# A nanobody on an acidic, greasy helical face: worked mutants

The target is a toxin protein from Aquimarina mytili. The site is a chemical puzzle because two kinds of surface are interleaved on its helices. Ile15, Phe19, Ile32, Leu35, Ile36 and Leu38 offer grease, while Asp16, Asp39 and Glu43 place negative charge right beside it. Lys6 and Arg12 add positive charge at one edge. A binder must bury the first kind of surface without leaving the second unanswered. The structures here are computed, and so is every change in binding: nothing has been measured.

Target sequence: MVGSYKLTDNAREDIDDLFEDGKYKFGHIQAIDYLIGLDELLETLAQSPTIGRYRNEIKQGLLSYPYQAHIVFYRIRDNQVVILRILYGGMDLPRRMK

Starting nanobody, the first incumbent: QVQLQESGGGLVQAGGSLRLSCAASGRTSSPLNMGWFRQAPGKEREFVTAINYGGSRINYADSVKGRFTISRDNAKNTAYLQMNSLKPEDTAVYYCAGRRLGTSRSSDDYDYWGQGTQVTVSS

The predicted pose of the binder on its target:
Amino acid sequence: MVGSYKLTDNAREDIDDLFEDGKYKFGHIQAIDYLIGLDELLETLAQSPTIGRYRNEIKQGLLSYPYQAHIVFYRIRDNQVVILRILYGGMDLPRRMK
Amino acid sequence: QVQLQESGGGLVQAGGSLRLSCAASGRTSSPLNMGWFRQAPGKEREFVTAINYGGSRINYADSVKGRFTISRDNAKNTAYLQMNSLKPEDTAVYYCAGRRLGTSRSSDDYDYWGQGTQVTVSS
Repeated sequence: MVGSYKLTDNAREDIDDLFEDGKYKFGHIQAIDYLIGLDELLETLAQSPTIGRYRNEIKQGLLSYPYQAHIVFYRIRDNQVVILRILYGGMDLPRRMK
Repeated sequence: QVQLQESGGGLVQAGGSLRLSCAASGRTSSPLNMGWFRQAPGKEREFVTAINYGGSRINYADSVKGRFTISRDNAKNTAYLQMNSLKPEDTAVYYCAGRRLGTSRSSDDYDYWGQGTQVTVSS
């Protein structure tokens, strides 16, 4: 029984980047709070994978879900959520997902 | 670099209790989700329990449910494993593990590992 999610290497790097950027811009406490909320959101996605928005215009089977200033991109594979990217919402998202 | 150090292992009679601690140290700048794994002689390392940083998600292996309790003190960067009603089959080296987000029953998904602490339960 899988009640968790998996992170790709790219998603792990995205999380590292957003934490370091948040720490630099807003300080350590706010960066930690951001990660705690993100962790809880990803667990929610693992339990309810279809609450995201289907983004087939970007890539077949892709889903997205907003988290504050970022957008979580994921897909469902073998009844498991795979987190692909976590990108800042001001980016050129279609290009970054290709 | 993050370092994990287990403590609290030892010899205890069946039915007894032990409390293990796992302290995270080093230049960690981010929260860690924490897990405990154990490995008995001649066996593969197996999942025992895990807790996320916020404490809202806790998982136990079926073999320890009701006997073991995981907790954490984030101010001290420490996770605890309270082991009650110990059995000889709980004898193993217990390893603390950490990862940045999420928890997992698979040891391959954890990035940081302690050196291990021996727990021996005599009959």

Residues are numbered sequentially along each chain shown, not by an antibody scheme. Each mutant is built on the incumbent of the moment and compared with it.

1. Comment on whether Ser56Gly, Arg100Leu and Thr103Ser together favour or disfavour binding to the target. In the incumbent, the binder's Arg100 (CDR3) forms a salt bridge with target Asp16, while Ser56 (CDR2) and Thr103 (CDR3) only graze Glu40 and Glu43.
Prediction: They do neither, and the incumbent stays. Leu100 now rests against Ile15 and Asp16, and Gly56 and Ser103 have no lasting contact. Greasy contact with Ile15 may compensate for the lost charge pair.

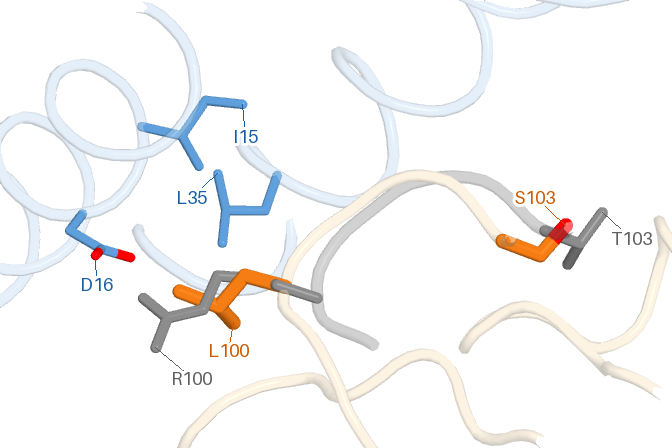
Arg100Leu and Thr103Ser near target Ile15, Asp16 and Leu35, with old side chains gray, new ones orange and target residues blue. Only one of the repeated predictions is pictured each time, with dashes for its possible hydrogen bonds; the text goes by what most predictions agree on, which may be fewer bonds.

2. I'm worried Asn33Tyr with Arg57Glu might wreck binding. Should I be? The binder's Asn33 (CDR1) hydrogen-bonds to target Asp39, and Arg57 (CDR2) pairs with Glu43.
Prediction: Yes, binding is predicted to worsen, so the incumbent stays. The model gives no reliable placement for the new side chains. Glu57 would bring negative charge towards Glu43, a likely source of repulsion, though the pair of substitutions cannot be separated.

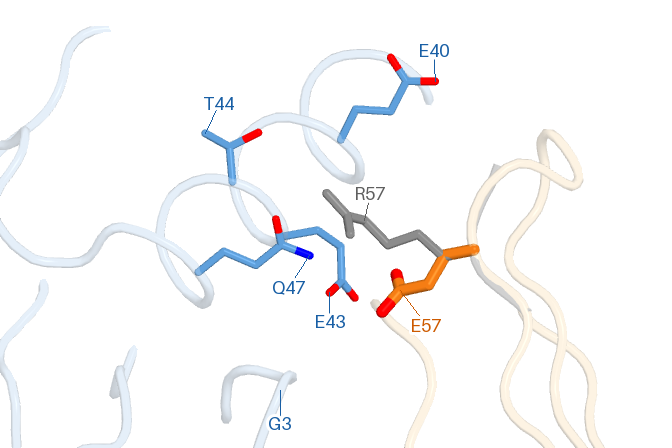
Arg57Glu laid onto the earlier design's pose, with target Gly3, Glu40, Glu43, Thr44 and Gln47.

3. Had the binder carried Asn33Tyr and Ser56Arg, would it have held onto the target more firmly? Asn33 again supplies the hydrogen bond to target Asp39, and Ser56 lightly touches Glu40.
Prediction: No, less firmly, and the incumbent stays. The new contacts cannot be read with confidence. Asn33Tyr has now appeared in two weaker mutants with different partners, which makes its bulk a reasonable suspect but not a proven one.

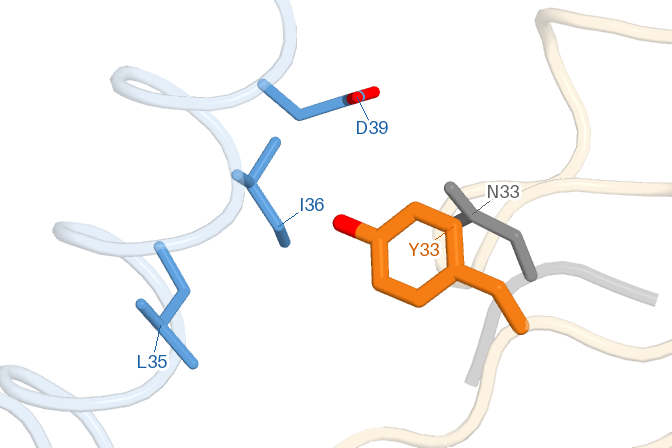
Asn33Tyr beside target Leu35, Ile36 and Asp39.

4. We would like to know whether the Ser30Tyr, Asp109Trp mutant should be considered a downgrade from the incumbent. The binder's Ser30 (CDR1) sits against target Phe19, and Asp109 (CDR3) forms a salt bridge with Lys6.
Prediction: No, essentially a lateral move; the incumbent stays. Tyr30 covers Phe19 and Leu35, Trp109 lies against Tyr5 and Lys6, and the binder's Arg57 gains a salt bridge with Glu40. Broad aromatic contact probably makes up for the charge given away at 109.

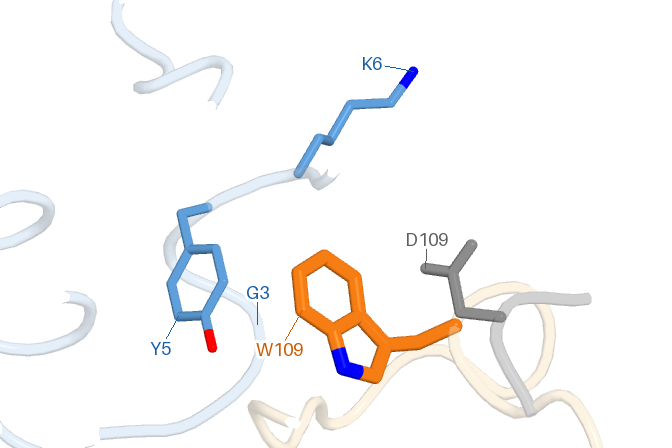
Asp109Trp beside target Gly3, Tyr5 and Lys6.

5. Comment on whether Asn52Phe plus Asp109Ile favours or disfavours binding. Asn52 (CDR2) makes only slight contact with target Asp39, while Asp109 holds its salt bridge with Lys6.
Prediction: The pair disfavours binding, and the incumbent stays. Neither new side chain is placed reliably. Ile109 cannot pair with Lys6 and lacks an aromatic face, which may contribute, but Asn52Phe could equally be to blame.

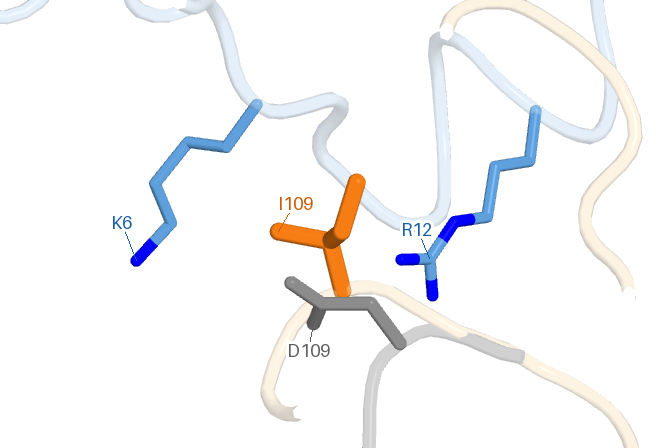
Asp109Ile near target Lys6 and Arg12.

6. Might Ser29Ile, Ser30Phe and Pro31Asp, three neighbouring substitutions in CDR1, wreck binding? Ser29 skims target Phe19, Glu20, Lys23 and His28; Ser30 rests on Phe19; Pro31 sits against Ile32 and Leu35.
Prediction: Yes, binding is expected to worsen, so the incumbent stays. The altered loop has no trustworthy pose. One plausible cause is Asp31, which would put a charge where Pro31 met two greasy residues, but the three substitutions are not separated.

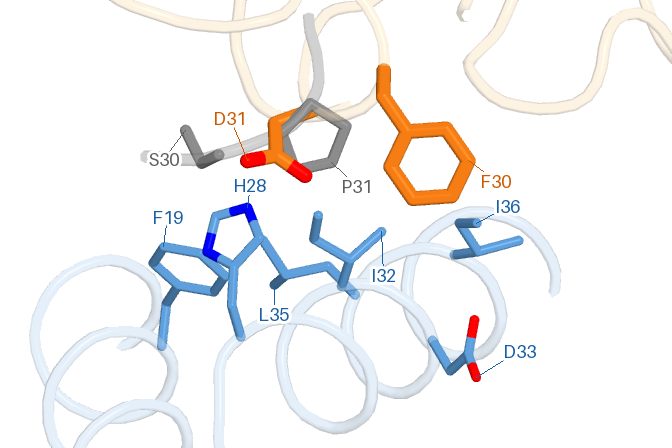
Pro31Asp and Ser30Phe laid onto the earlier design's pose, with target Phe19, His28, Ile32, Asp33, Leu35 and Ile36.

7. Had the binder carried Asp109Glu alone, would it have held on more firmly? Asp109 pairs with target Lys6, with Arg12 nearby.
Prediction: No, about as firmly as before; the incumbent stays. Glu109 lies against Lys6 and takes up a salt bridge with Arg12, while the binder's Arg57 gains one with Glu40. The negative charge is kept, which probably explains why so little changes.

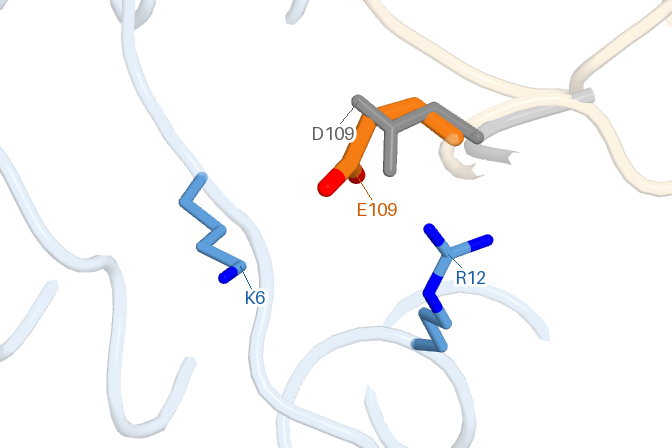
Asp109Glu with target Lys6 and Arg12.

8. Should the Asp109Leu mutant be considered a downgrade from the incumbent? The residue replaced is again the partner of target Lys6, and this time nothing else changes.
Prediction: Yes, a downgrade, and the incumbent stays. Leu109 has no dependable pose. Since this substitution stands alone, the loss belongs to it: Leu offers neither the charge of Asp or Glu nor the broad aromatic surface of Trp, a likely reason it fares worse than they do.

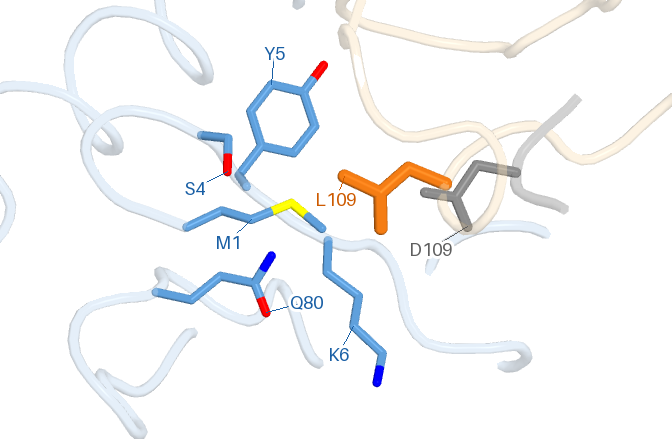
Asp109Leu near target Met1, Ser4, Tyr5, Lys6 and Gln80.

9. Comment on whether Pro31Leu, Leu101Arg and Asp109His together favour or disfavour binding. Pro31 sits against target Ile32 and Leu35, Leu101 (CDR3) packs among Ile15, Leu38 and Asp39, and Asp109 pairs with Lys6.
Prediction: They disfavour it, and the incumbent stays. No reliable contacts emerge. Arg101 would force a charge into a largely greasy pocket, a likely cost, although the other two substitutions may share in it.

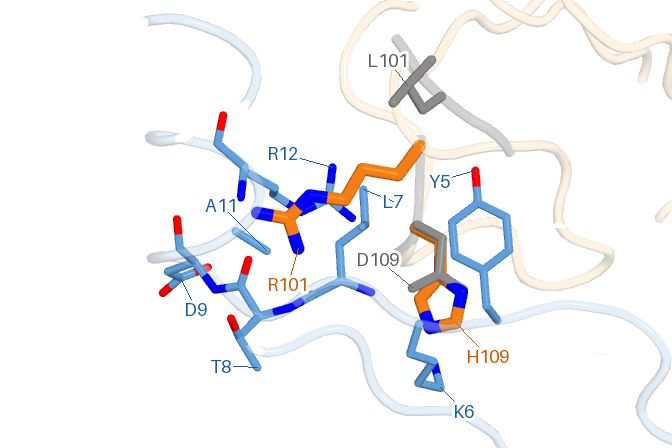
Leu101Arg and Asp109His laid onto the earlier design's pose, with target Tyr5, Lys6, Leu7, Thr8, Asp9, Ala11 and Arg12.

10. Is there reason to worry that Ser29Ala might wreck binding? Ser29 has only light contact with target Phe19, Glu20, Lys23 and His28.
Prediction: No, it seems to leave binding alone, and the incumbent stays. Ala29 makes no lasting contact. Elsewhere the binder's Arg100 gains contact with Leu35, while Asn33 loses its hydrogen bond to Asp39. Exchanging one small side chain for another probably disturbs little here.

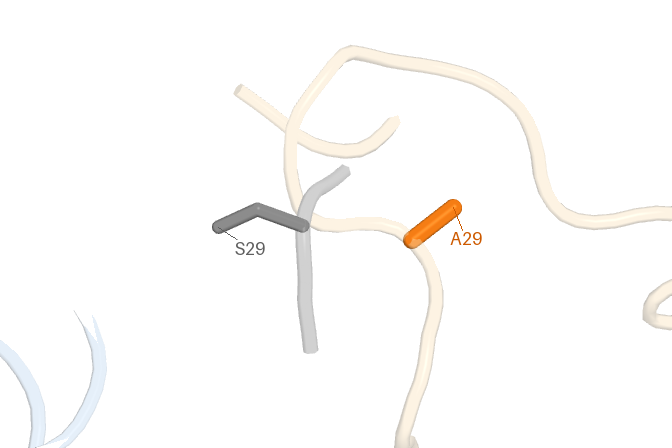
Ser29Ala, with the old binder laid onto the new pose; no target residue is close enough to be drawn.

11. Had the binder carried Ser56Gly by itself, would it have held the target more firmly? Ser56 does no more than brush target Glu40.
Prediction: No, about as firmly as before, so the incumbent stays. Gly56 has no steady contact. The contact given up was slight, which probably explains the small effect.

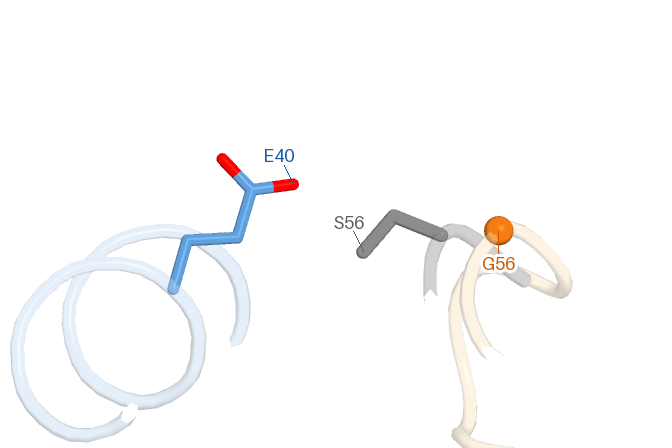
Ser56Gly beside target Glu40.

12. We would like to know whether the Ser30Arg, Gly54Thr, Leu101Ile mutant is a downgrade. Ser30 rests on target Phe19, Gly54 (CDR2) touches nothing steadily, and Leu101 packs among Ile15, Leu38 and Asp39.
Prediction: No, an upgrade, and all three substitutions carry forward in a new incumbent. Arg30 forms a hydrogen bond to His28 through its backbone, Thr54 reaches Ile36, and Ile101 keeps the contacts of Leu101. Arg100 also meets Phe19. Two hydrogen bonds disappear, from Asn33 to Asp39 and from the backbone of Gly102 to Tyr5. The added contact at Ile36 may help, but the gain cannot be assigned to one substitution.

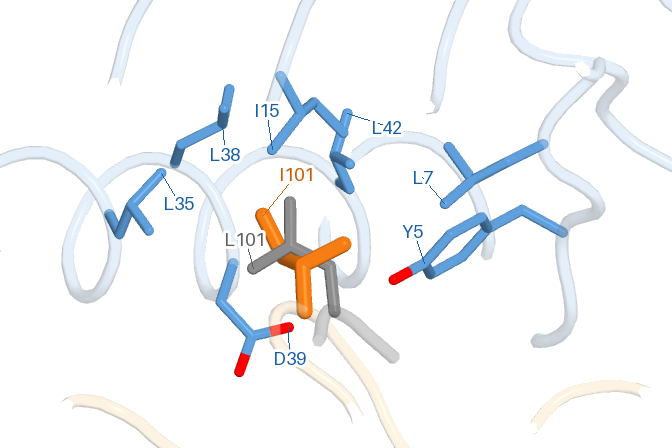
Leu101Ile among target Tyr5, Leu7, Ile15, Leu35, Leu38, Asp39 and Leu42.

13. Comment on whether Thr54Trp with Arg57Tyr favours or disfavours binding. The newly acquired Thr54 packs against target Ile36, and Arg57 both touches and pairs with Glu43.
Prediction: The pair strongly disfavours binding, and the incumbent stays. The model finds no reliable pose for either aromatic residue. Two large side chains may be too much for this part of CDR2, and Tyr57 also gives up a positive charge facing Glu43.

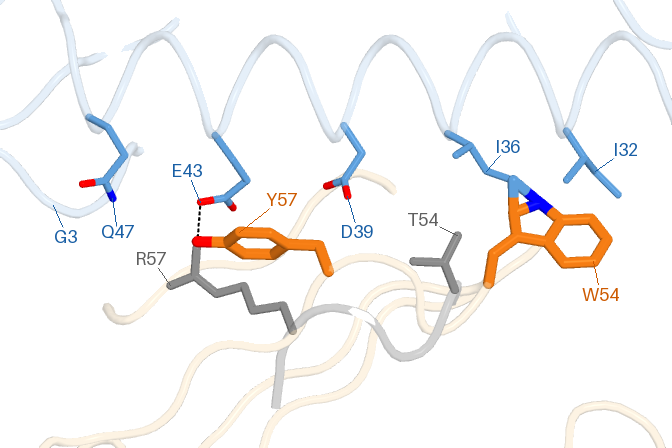
Arg57Tyr and Thr54Trp with target Gly3, Ile32, Ile36, Asp39, Glu43 and Gln47.

14. I'm worried Pro31Val might wreck binding. Should I be? In this incumbent, Pro31 touches target Phe19, Ile32 and Leu35.
Prediction: No, it should enhance binding, and Pro31Val joins the incumbent. Val31 itself has no steady contact. Instead its neighbours engage: Arg27 pairs with Glu20, Arg30 with Asp16, and Ser29 packs against Phe19, while the backbone bond from Arg30 to His28 is lost. Removing proline's rigid ring may let the loop settle differently.

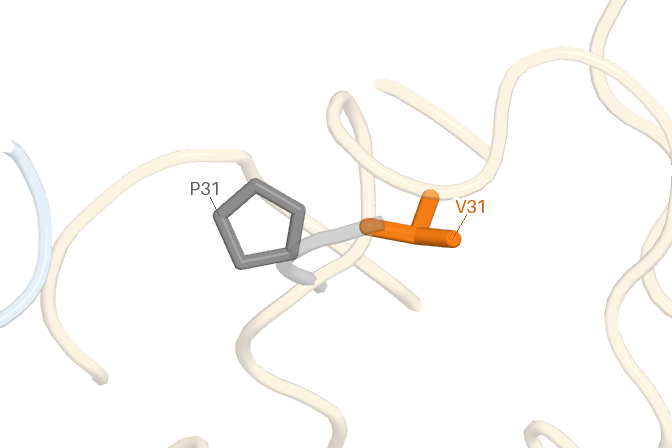
Pro31Val, with the old binder laid onto the new pose; no target residue is close enough to be drawn.

15. Had the binder carried Arg100Leu and Ile101Phe, would it have held on more firmly? Arg100 pairs with target Asp16 and packs against Phe19 and Leu35; Ile101 sits among Ile15, Leu38 and Asp39.
Prediction: No, far less firmly, so the incumbent stays. Leu100 keeps only Ile15, yet Phe101 touches more than Ile101 did, adding Tyr5, Leu35 and Leu42. The contact list does not explain so large a loss. Excess bulk at 101 is one possibility, since Arg100Leu was tolerated in an earlier combination.

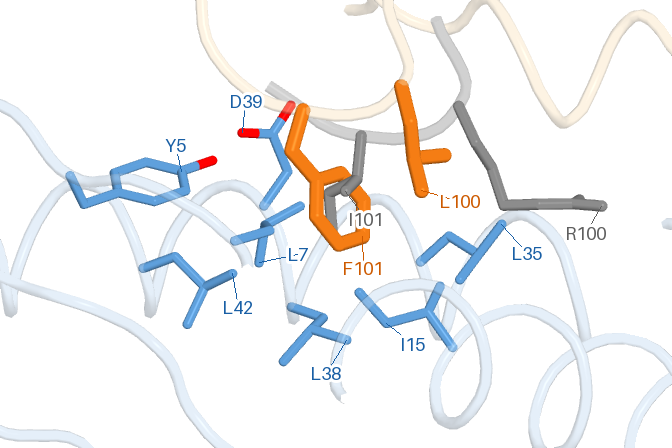
Ile101Phe and Arg100Leu with target Tyr5, Leu7, Ile15, Leu35, Leu38, Asp39 and Leu42.

16. Should the Ser29Ala, Leu32Asn, Ile101Asn mutant be considered a downgrade? Ser29 packs on target Phe19, Leu32 (CDR1) on Ile32 and Leu35, and Ile101 on Ile15, Leu38 and Asp39.
Prediction: Yes, a severe downgrade, and the incumbent stays. No dependable pose remains. Two greasy side chains become polar where the target is mostly greasy, the likeliest cause, though their shares are unknown.

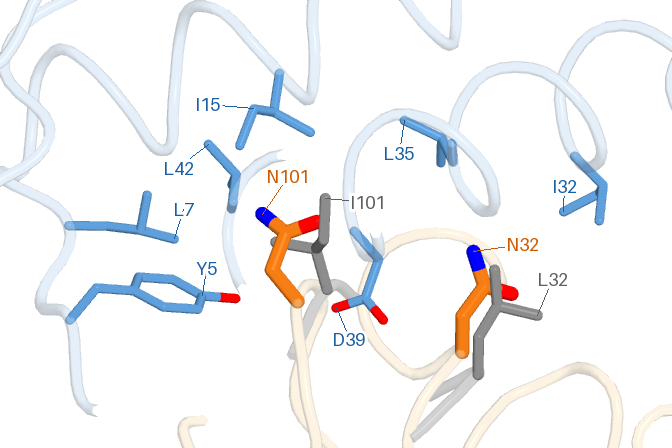
Ile101Asn and Leu32Asn with target Tyr5, Leu7, Ile15, Ile32, Leu35, Asp39 and Leu42.

17. Comment on whether Arg57Asn with Asp109Glu favours or disfavours binding. Arg57 forms salt bridges with target Asp39 and Glu43, and Asp109 forms one with Lys6.
Prediction: The pair favours binding, and both substitutions carry forward. Asn57 hydrogen-bonds to Glu43, while Glu109 only skims Lys6 and Arg12. Three hydrogen bonds appear elsewhere: Asn33 to Asp39, Thr54 to Glu40, and the backbone of Gly102 to Tyr5. The shorter, uncharged Asn may suit this crowded polar edge, but its effect is not isolated.

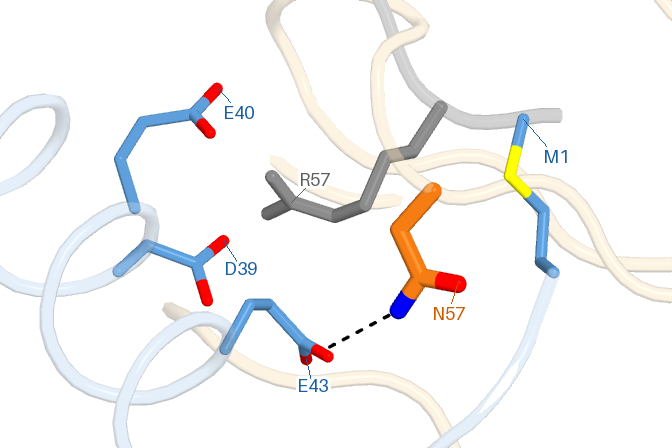
Arg57Asn beside target Met1, Asp39, Glu40 and Glu43.

18. Might Ser29Met with Arg30Gly wreck binding? Ser29 packs against target Phe19 and Ile32, and Arg30 lightly touches Asp16.
Prediction: Yes, binding is predicted to worsen greatly, and the incumbent stays. The new residues have no reliable pose. Met29 is much bulkier than Ser, and Gly30 removes a positive charge near Asp16; either could matter.

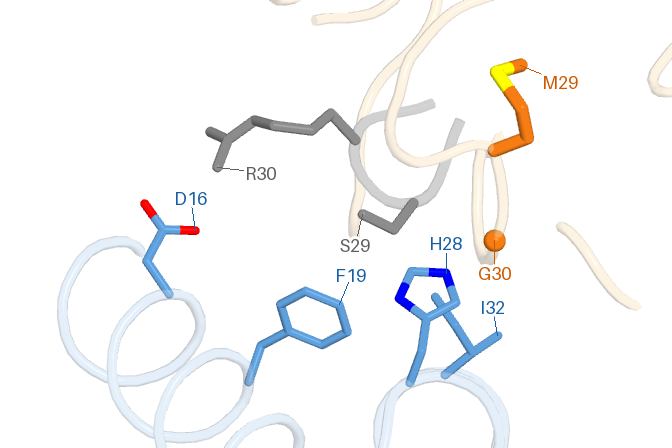
Ser29Met and Arg30Gly laid onto the earlier design's pose, with target Asp16, Phe19, His28 and Ile32.

The last incumbent is therefore the overall best, and it is predicted to bind far better than the starting nanobody. It carries Ser30Arg, Pro31Val, Gly54Thr, Arg57Asn, Leu101Ile and Asp109Glu.

Final sequence: QVQLQESGGGLVQAGGSLRLSCAASGRTSRVLNMGWFRQAPGKEREFVTAINYTGSNINYADSVKGRFTISRDNAKNTAYLQMNSLKPEDTAVYYCAGRRIGTSRSSDEYDYWGQGTQVTVSS

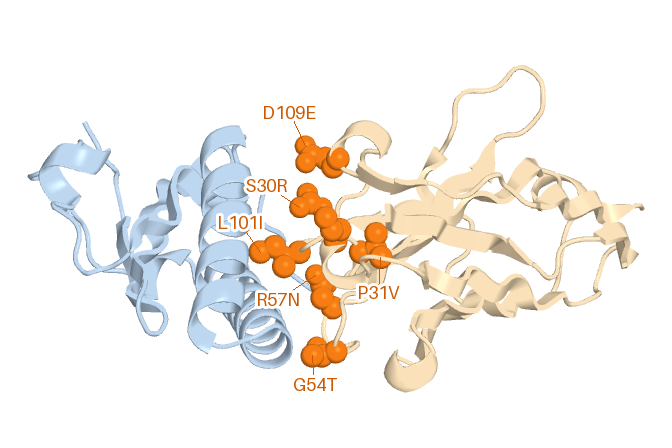
The whole final complex, target pale blue and binder pale orange, with the side chains that differ from the start shown as orange spheres.

What does this target want from a binder? At the centre, the predictions favor a compact greasy residue at 101, set among target Ile15, Leu35 and Leu38. Ile serves there, while Arg, Asn and Phe appear only in weaker combinations. Leu32 and Tyr53 add contact with the greasy helices; Leu32 is best left greasy, and Tyr53 is never varied.

Around that core, polar groups answer the target's acids. Arg100 pairs with Asp16, although Leu was tolerated there once. Asn33 can bond to Asp39, but that bond comes and goes without deciding the outcome; Tyr at 33 is the thing to avoid. In CDR2, modest polar side chains at 54, 56 and 57 meet Glu40 and Glu43, and the predictions disfavor large aromatics at 54 and 57 as a pair. Ser56Gly was harmless in the starting design, before Ser56 gained its hydrogen bond to Glu40, so it may matter more now.

At the basic edge, position 109 accepts Asp or Glu, and Trp in one combination, but not Leu. Nearby, Asp111 pairs with Arg12 and is untested. In CDR1, a small residue at 29 and Val at 31 look favorable, and Arg at 30 belongs to the best design, though its own share remains unproven.